# Redesigning a Minibinder Against Flagellar Protein FlbD

The target is the flagellar protein FlbD from Myxococcia, and the binder is a minibinder of 79 residues.

Target sequence: MIWVTRLDGERVLLNDDQVLFVEATHDTLLVLSSGDRLRILESPEELVDRVAQWRQRIMGLSLLHELEPDPIGPGE

Starting binder sequence: SRRYSKKEFLLMIMKYDLEMAKKAKSKREKLRLFLSAKSLFYEFMKELAEEDDDSEETLKMKKEFEELFVELYRILRAN

The predicted pose of the binder on its target:
Amino acid sequence: MIWVTRLDGERVLLNDDQVLFVEATHDTLLVLSSGDRLRILESPEELVDRVAQWRQRIMGLSLLHELEPDPIGPGE
Amino acid sequence: SRRYSKKEFLLMIMKYDLEMAKKAKSKREKLRLFLSAKSLFYEFMKELAEEDDDSEETLKMKKEFEELFVELYRILRAN
């Protein structure tokens, strides 16, 4: 889940799992699996950056749960 | 205009993770990146299975994804 910005400046929370295509011109068009279309200000590269950081954050939370008693030992 | 498929998008994320892996300093950062890469690998393989597509373009992307994953694994494990 990442924040993106519509052309009018409205911030929208995007579920990146629903993105089917990304089409870039001077703005970015997202085609969702529902068939809906969303036009945003962020570039494809900015989307990748935010999605990658979000995924790493989620993995960090999952890691804390699994390693509660001994955080690093067996994962090497 | 440029169009990026779901597979291409996942590949771009894997490349980002690889660049972060080259800069990672702590074991905890490295482990987070490895878990992210493993998750991406599952998602990419799921996309391949759903498409059931053996085109040259798809096979090239699969090979590239596998090579990136292997490289990321080597960097993060540091033997």

No binding was measured here: the structures and the outcomes alike were computed by a model.

## Tyr16Ser/Ser39Asn/Glu43Arg

The first trial made three substitutions in the starting design, which served as the template. Tyr16 sits on the binder's first helix; Ser39 and Glu43 sit on its second. The model could not place the starting design on the target with confidence, so no contacts can be assigned to the old residues.

The modeled complex suggested that the three substitutions together did not change binding to the target, compared with the template. The new version was not placed confidently either. The set removed an aromatic ring at 16 and reversed a charge at 43, but any opposing effects within it cannot be separated. The template stayed as it was.

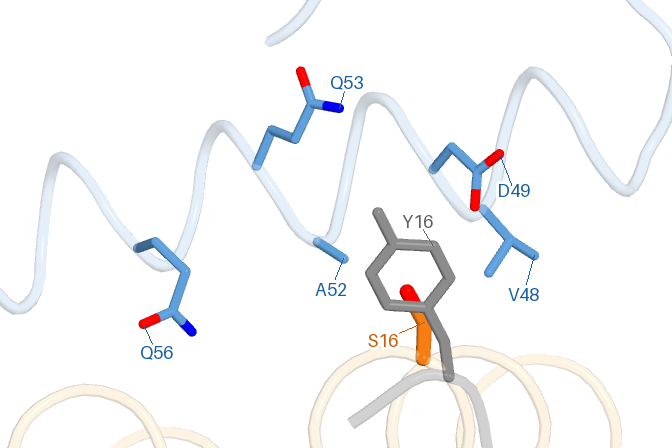
Tyr16Ser, with the old side chain in gray, the new one in orange and the target's residues in blue, among them Asp49, Ala52 and Gln56. The close-ups each come from a single predicted structure, whose polar contacts are dashed; only those that persist from model to model count as bonds in the text.

## Tyr4Asp

This trial changed one residue of the same template. Tyr4 lies in the short strand near the start of the binder, and its contacts were unknown for want of a reliable placement. The substitution replaced a large aromatic side chain with a small, negatively charged one.

With Tyr4Asp, the predicted affinity of the binder for the target fell. The pose remained uncertain, so no lost contact can be named. The likely reason is the loss of the aromatic, largely nonpolar surface, with a charge put in its place. Tyr4 was kept.

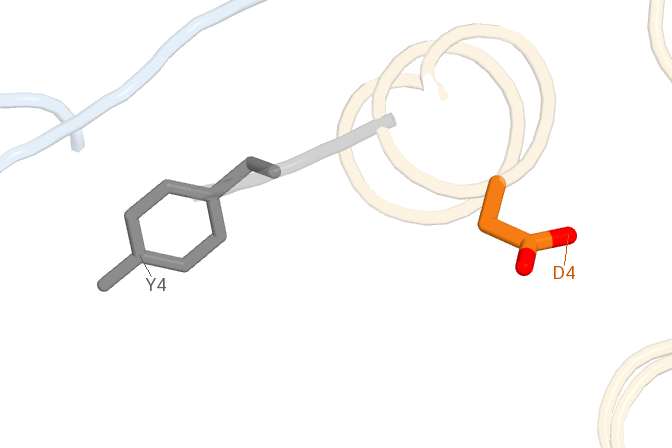
Tyr4Asp, with the old binder laid onto the new pose; no target residue lies close enough to be drawn.

## Arg3Leu

Arg3 is the neighbor of Tyr4 in the same strand. Here a long, positively charged side chain gave way to a nonpolar one of middling size. Again, the template offered no dependable contacts for the old residue.

The consequence of Arg3Leu for complex formation with the target was, by prediction, no difference. The new pose was as unsettled as the old. Since this was the only change, the result suggests that the positive charge at position 3 was not essential, at least in this early template. Arg3 stayed.

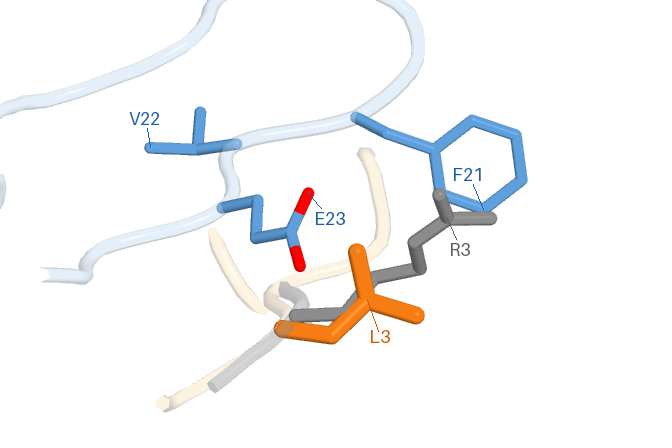
Arg3Leu, drawn with Phe21, Val22 and Glu23 of the target.

## Lys27Asn/Ser36Tyr

Both residues of this trial belong to the binder's second helix. Lys27Asn removed a positive charge near the beginning of that helix, and Ser36Tyr put a bulky aromatic ring where a small polar side chain had been. What either old residue touched could not be said.

The model flagged the pair as a possible affinity loss, and a plain one. It gave no trustworthy pose from which to find the cause. The greater bulk at position 36 may have been hard to accommodate, but the trial does not separate it from the lost charge at 27. Neither substitution was carried forward.

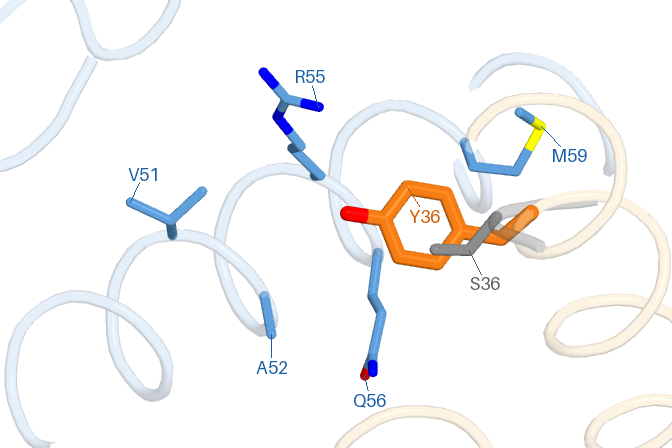
Ser36Tyr, drawn with Ala52, Arg55, Gln56 and Met59 of the target.

## Ile13Leu/Arg32Tyr

Ile13 is on the first helix and Arg32 on the second. The first substitution exchanged one nonpolar side chain for another of the same size but different shape; the second exchanged a positive charge for an aromatic ring. The contacts of both old residues were still undetermined.

The modeled complex suggested that Ile13Leu/Arg32Tyr loosened binding to the target relative to the template. With the new pose also uncertain, the contacts offer no explanation. Arg32Tyr was the larger chemical change, but that alone does not make it the cause. The template was unchanged.

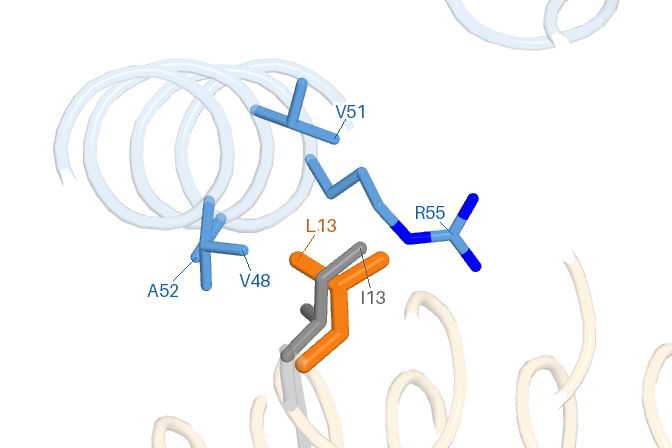
Ile13Leu, drawn with Val48, Val51, Ala52 and Arg55 of the target.

## Arg2Lys/Ser39Asn

Arg2 sits in the binder's first strand, and Ser39 on its second helix. Arg2Lys kept the positive charge; Ser39Asn, already tried in the first trial with other partners, replaced one small polar side chain with a slightly larger one. No contacts were established for either old residue.

With Arg2Lys/Ser39Asn, the predicted affinity of the binder for the target fell. Both changes were chemically mild, and without a confident pose nothing in the model accounts for the drop. Arg2 and Ser39 were retained.

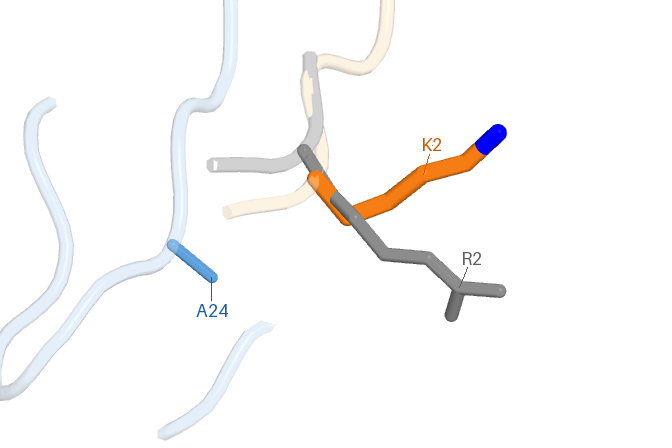
Arg2Lys, drawn with Ala24 of the target.

## Tyr16Arg/Glu43Gln

This trial returned to two positions from the first. Tyr16, on the first helix, became a long, positively charged residue, and Glu43, on the second, became its uncharged, hydrogen-bonding counterpart. The template still had no settled pose to show what the old residues did.

The consequence for complex formation with the target was a predicted gain. Contacts could now be assigned: Arg16 packed against the target's Asp49 and Ala52 and formed a salt bridge with Asp49, while Gln43 hydrogen-bonded to the target's Arg55. The opposite charges of Arg16 and Asp49 probably helped, though the two substitutions were not tested apart. Both entered the template.

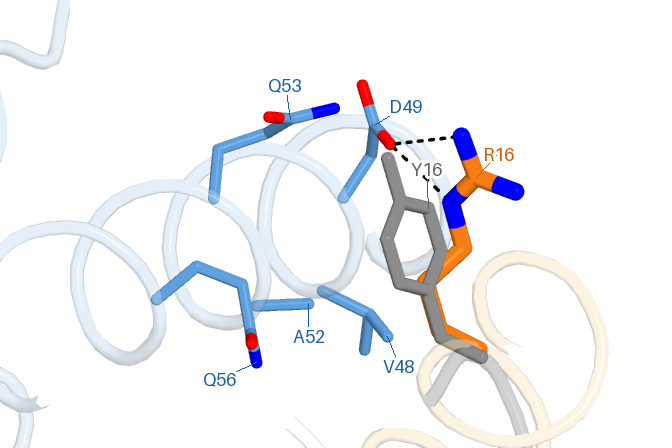
Tyr16Arg, drawn with Asp49, Ala52 and Gln53 of the target.

## Ser1Phe/Lys6Trp

In the new template, Ser1, in the loop at the binder's start, packed on the target's Thr25. The side chain of Lys6, on the first helix, hydrogen-bonded to the target's backbone at Asp17 and Val19, and its backbone paired with that of Leu20. The trial put a large aromatic residue at each position.

The model flagged Ser1Phe/Lys6Trp as a possible affinity loss, and a large one. The confident pose disappeared, so no new contacts can be listed. Tryptophan has no positive charge with which to replace lysine's interactions, which may have contributed, but Ser1Phe could also have done harm. Ser1 and Lys6 remained.

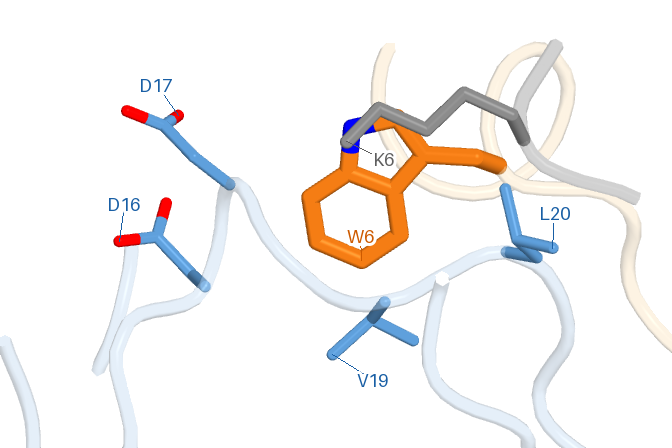
Lys6Trp, drawn with Asp16, Asp17, Val19 and Leu20 of the target.

## Ser1Glu/Arg16Lys/Leu35Ala

Three contacting residues changed together. Ser1 packed on the target's Thr25; Arg16 packed on Asp49 and Ala52 and formed the salt bridge with Asp49; Leu35, on the second helix, packed on Met59 and Leu63.

The modeled complex suggested that this combination loosened binding to the target relative to the template. Glu1 formed a backbone-to-backbone hydrogen bond with Ala24 in place of the packing on Thr25. Lys16 kept the salt bridge and the contact with Ala52 but no longer packed on Asp49, and Ala35 reached only Met59. Alanine's smaller nonpolar surface may explain part of the loss, but the three effects are not separable. The template stood.

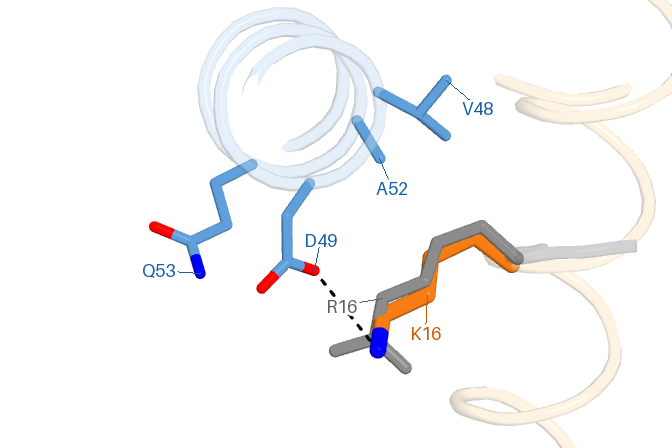
Arg16Lys, drawn with Val48, Asp49, Ala52 and Gln53 of the target.

## Arg2Lys/Arg28Phe

Arg2Lys appeared again, now with a change on the second helix. Arg2 formed a backbone-to-backbone hydrogen bond with the target's Ala24. Arg28 made only glancing contact with the target's Leu63, Leu64 and Leu67.

With Arg2Lys/Arg28Phe, the predicted affinity of the binder for the target rose. Lys2 preserved the backbone bond. Phe28 packed firmly on Gly60, Leu63 and Leu64, and the binder's Arg32 now packed on Gln56. A nonpolar aromatic ring probably suits this leucine-rich patch better than a charged side chain, although the pair was tested only together. Both substitutions were carried forward.

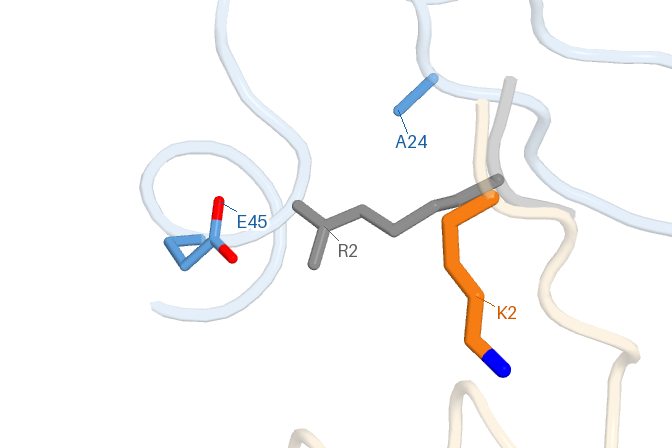
Arg2Lys, drawn with Ala24 and Glu45 of the target.

## Leu33Phe/Gln43Trp

Both residues lie on the second helix. Leu33 packed on the target's Gln56, and Gln43 hydrogen-bonded to Arg55. The trial replaced each with a larger aromatic residue.

The consequence for complex formation with the target was a predicted loss, and a large one. Phe33 still packed on Gln56, but Trp43 held no lasting contact with the target, and the bond to Arg55 was gone. Loss of that polar partner is a plausible contributor; the part played by Phe33 is unknown. Leu33 and Gln43 were kept.

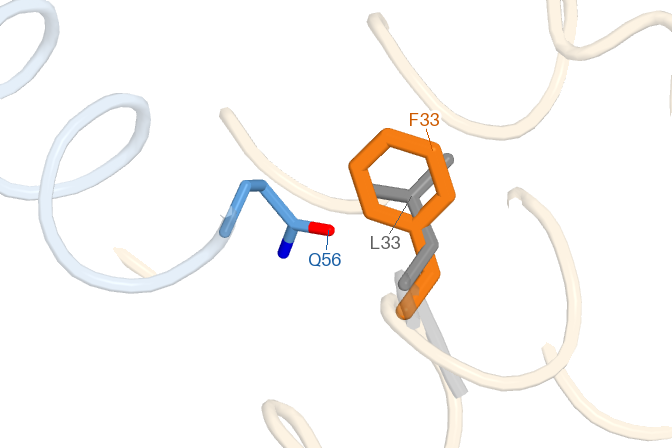
Leu33Phe, drawn with Gln56 of the target.

## Leu33Asn

Position 33 was now changed alone. Leu33 packed on the target's Gln56, a polar residue, and the substitution replaced its nonpolar side chain with a polar one of similar size.

The model flagged Leu33Asn as a possible affinity gain. Asn33 kept the packing on Gln56 and added a hydrogen bond to it. Elsewhere on the binder, Phe9 gained packing on the target's Val19, Ile13 on Val48 and Met20 on Gln53. The likeliest reason is the match between two polar side chains, and here no second substitution clouds the result. Asn33 joined the template.

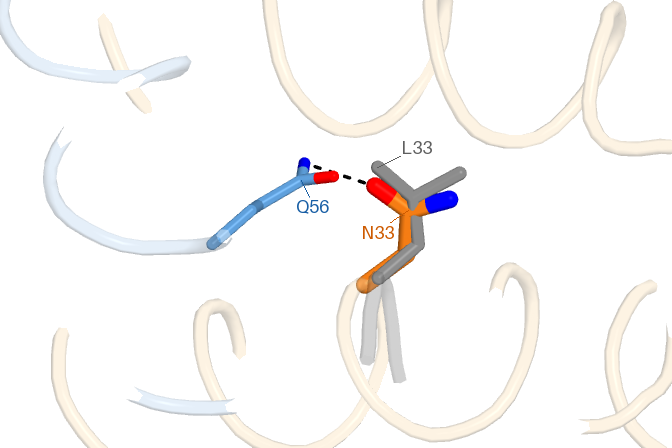
Leu33Asn, drawn with Gln56 of the target.

## Leu31Met/Ser36Ala/Ser39Gln

These three positions share the second helix. Leu31 packed on the target's Leu63; Ser36 came only loosely near Arg55, Gln56 and Met59; Ser39 hydrogen-bonded to Arg55.

The modeled complex suggested that the three substitutions together tightened binding to the target relative to the template. Met31 still packed on Leu63, and Ala36 packed on Arg55 and Gln56. There were costs as well: Gln39 gave up the bond to Arg55 for a faint contact with Met59, Asn33 lost its hydrogen bond to Gln56, and the binder's Leu40 no longer packed on Arg55. The contacts therefore explain the gain only in part. All three substitutions were adopted.

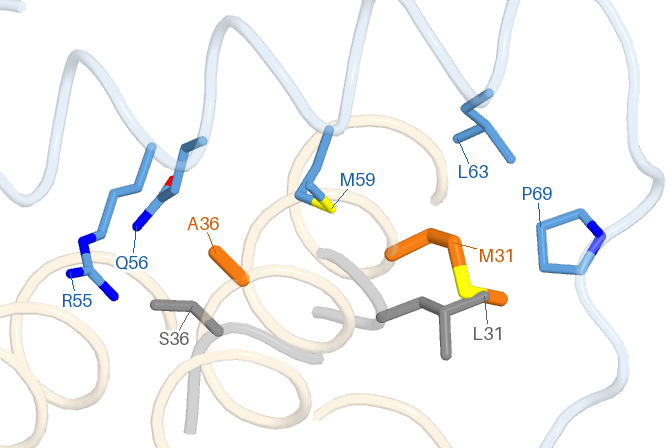
Leu31Met and Ser36Ala, drawn with Arg55, Gln56, Met59 and Leu63 of the target.

## Lys38Gln/Gln43Asp

Lys38, on the second helix, had no stable contact with the target. Gln43, farther along, hydrogen-bonded to the target's Arg55. The trial removed the charge at 38 and introduced a negative one at 43.

With Lys38Gln/Gln43Asp, the predicted affinity of the binder for the target stayed where it was. Asp43 exchanged the hydrogen bond for a salt bridge with Arg55, as opposite charges allow, and the binder's Gln39 packed more closely on Met59. Gln38 remained without a stable contact. Neither change entered the template.

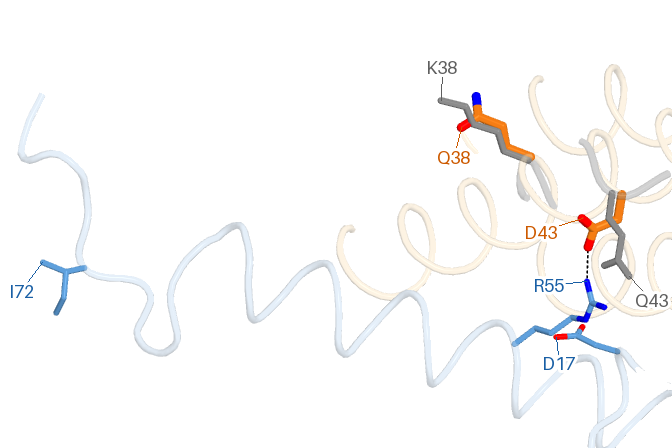
Gln43Asp and Lys38Gln, drawn with Asp17, Arg55 and Ile72 of the target.

## Ser1Tyr/Ala36Gln

Ser1 packed on the target's Thr25, and Ala36 on Arg55 and Gln56. The substitutions enlarged both side chains, adding an aromatic ring at 1 and a polar amide at 36.

The consequence for complex formation with the target was a predicted loss, again a large one. Yet Tyr1 still packed on Thr25, and Gln36 packed on Arg55 while its side chain hydrogen-bonded to the backbone of Gln56. The binder's Arg3 even gained packing and a salt bridge with Glu23, and Met20 gained packing on Ala52. On the other side, the binder's Asp17 lost a hydrogen bond to Gln56, and Asn33 lost its packing there. These contacts do not account for so large a drop. The template was unaltered.

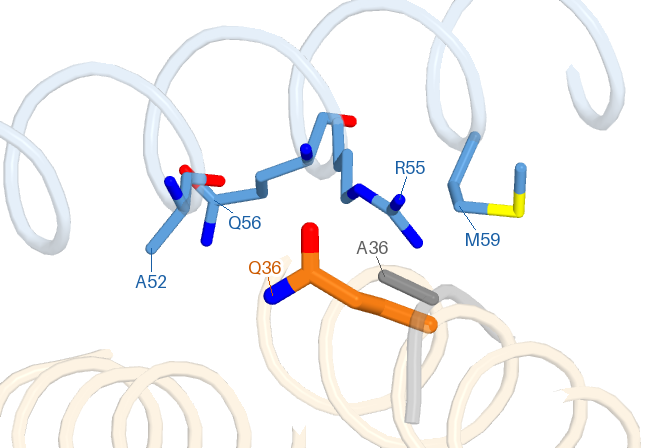
Ala36Gln, drawn with Ala52, Arg55, Gln56 and Met59 of the target.

## Leu35Thr/Ala36Pro/Tyr73Ile

Leu35 packed on the target's Met59 and Ala36 on Arg55 and Gln56, both from the second helix. Tyr73, on the third helix, had no stable contact with the target.

The model flagged the combination as a possible affinity loss of large size. Thr35 still packed on Met59. Pro36 packed on Arg55, Gln56 and Met59, and its backbone hydrogen-bonded to Arg55. Met20 gained packing on Ala52, and Asn33 a hydrogen bond to Gln56, but the binder's Asp17 lost its bond to Gln56 and Met31 its packing on Leu63. Proline generally fits poorly inside a helix, which may have mattered more than the local contacts. None of the three was kept.

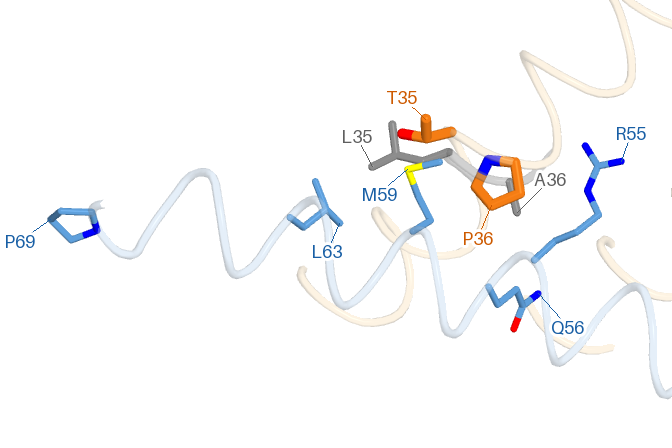
Ala36Pro and Leu35Thr, drawn with Arg55, Gln56, Met59 and Leu63 of the target.

## Arg3Thr

Position 3 was revisited alone. Arg3, in the first strand, packed on the target's Phe21. Threonine is shorter and uncharged.

The modeled complex suggested that Arg3Thr did not change binding to the target relative to the template. Thr3 packed on Phe21 as arginine had, which fits a position where the charge contributed little. Arg3 remained in the template.

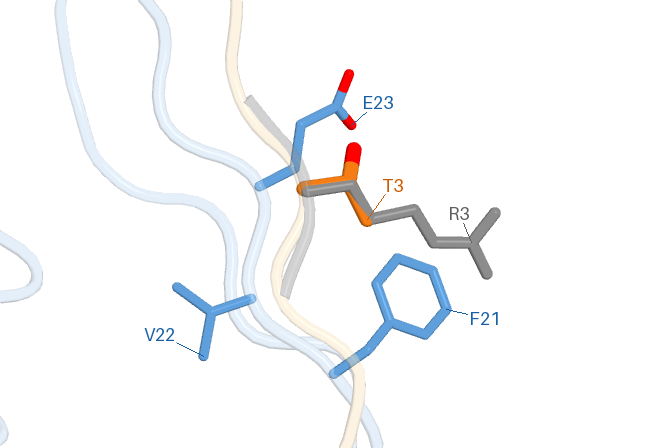
Arg3Thr, drawn with Phe21, Val22 and Glu23 of the target.

## Tyr73His

Tyr73, on the third helix, had no stable contact with the target. The single substitution replaced its ring with a smaller, more polar one.

With Tyr73His, the predicted affinity of the binder for the target stayed where it was. His73 made no stable contact either, so a neutral result is unsurprising. The template kept Tyr73.

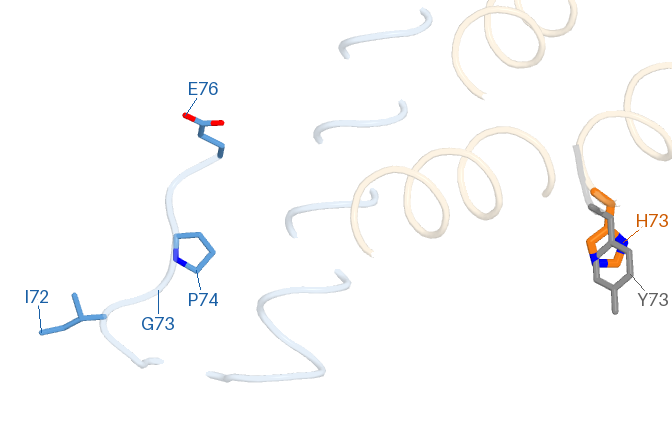
Tyr73His, drawn with Ile72, Gly73, Pro74 and Glu76 of the target.

## Arg3Thr/Lys6Arg/Met31Leu/Arg32Ser

Four residues changed at once. Arg3 packed on the target's Phe21. The side chain of Lys6 hydrogen-bonded to the backbone of Asp17 and Val19, and its backbone bonded to that of Leu20. Met31 packed on Leu63, and Arg32 on Gln56, Met59 and Gly60.

The consequence for complex formation with the target was a predicted gain. Thr3 packed on Phe21 and Glu23. Arg6 kept its predecessor's bonds, added one to the backbone of Asp16, and packed on Asp17 and Leu20. Leu31 held its place on Leu63, while Ser32 merely grazed its surroundings. Elsewhere, Met20 gained packing on Ala52, Asn33 a hydrogen bond to Gln56, and Gln43 one to the target's Asp17; the binder's own Asp17 lost its bond to Gln56, and Ala36 its packing there. Arginine's capacity for several hydrogen bonds may have helped, but no single substitution can claim the gain. All four were adopted.

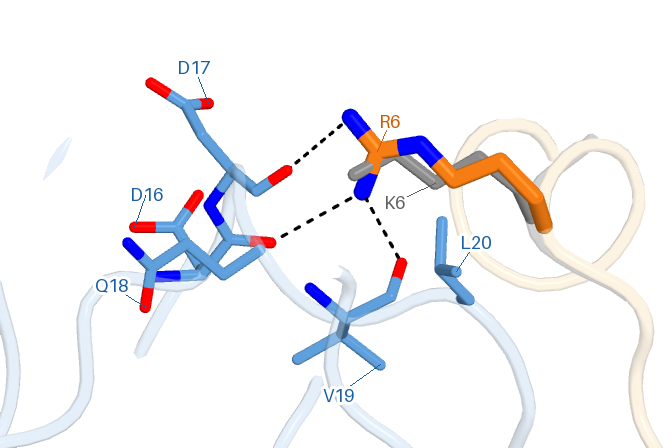
Lys6Arg, drawn with Asp16, Asp17, Val19 and Leu20 of the target.

## The Final Design

The design from this last trial was the best of the run. It was predicted to bind far better than the starting design, and its modeled pose was confident.

Final binder sequence: SKTYSRKEFLLMIMKRDLEMAKKAKSKFEKLSNFLAAKQLFYQFMKELAEEDDDSEETLKMKKEFEELFVELYRILRAN

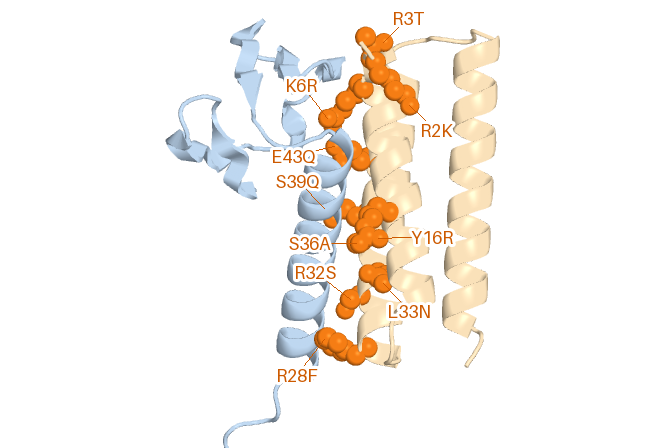
The whole final complex, with the target in pale blue, the binder in pale orange, and the side chains that differ from the starting design as orange spheres.

## What This Target Wants from a Binder

The predictions favor a binder that meets the target with its first strand and two helices. In the strand, the backbones of Lys2 and Tyr4 bond to those of the target's Ala24 and Val22. Tyr4 also packs on Val22 and Pro44, and aspartate there, tested alone, was predicted to weaken binding. Position 3 is tolerant: leucine and threonine, each tested alone, made no predicted difference.

On the first helix, position 6 appears to want a long, positively charged side chain that can hydrogen-bond to the target's backbone around Asp17 and Val19. Tryptophan there accompanied a large predicted loss, though alongside another change. Position 16 favors arginine facing Asp49. Lysine kept the salt bridge but came in a losing combination. Between these positions, Phe9, Met12 and Ile13 offer nonpolar surface to Val48 and its neighbors.

On the second helix, position 33 gives the clearest lesson: asparagine, facing Gln56, improved the prediction on its own. Position 28 appears to suit phenylalanine, against Gly60, Leu63 and Leu64. Position 31 accepted leucine or methionine against Leu63, and leucine at 35 covers Met59 and Leu63; alanine and threonine at 35 appeared only in losing combinations. At 43, glutamine or aspartate can engage Arg55, whereas tryptophan lost that contact.

Position 36 seems best kept small. Alanine arrived in a winning set, while tyrosine, glutamine and proline each came in losing ones, always with partners that share the doubt. The same caution applies to position 1, where phenylalanine, glutamate and tyrosine all appeared in losing combinations and serine was never displaced. Position 73 lies outside the interface, and changing it to histidine alone had no predicted effect.

In short, the predictions favor positive charge toward Asp49 and the backbone near Asp17, nonpolar side chains over Val48, Met59 and Leu63, and polar partners for Gln56 and Arg55. They advise against charge in place of Tyr4, and more tentatively against bulk at positions 1 and 36.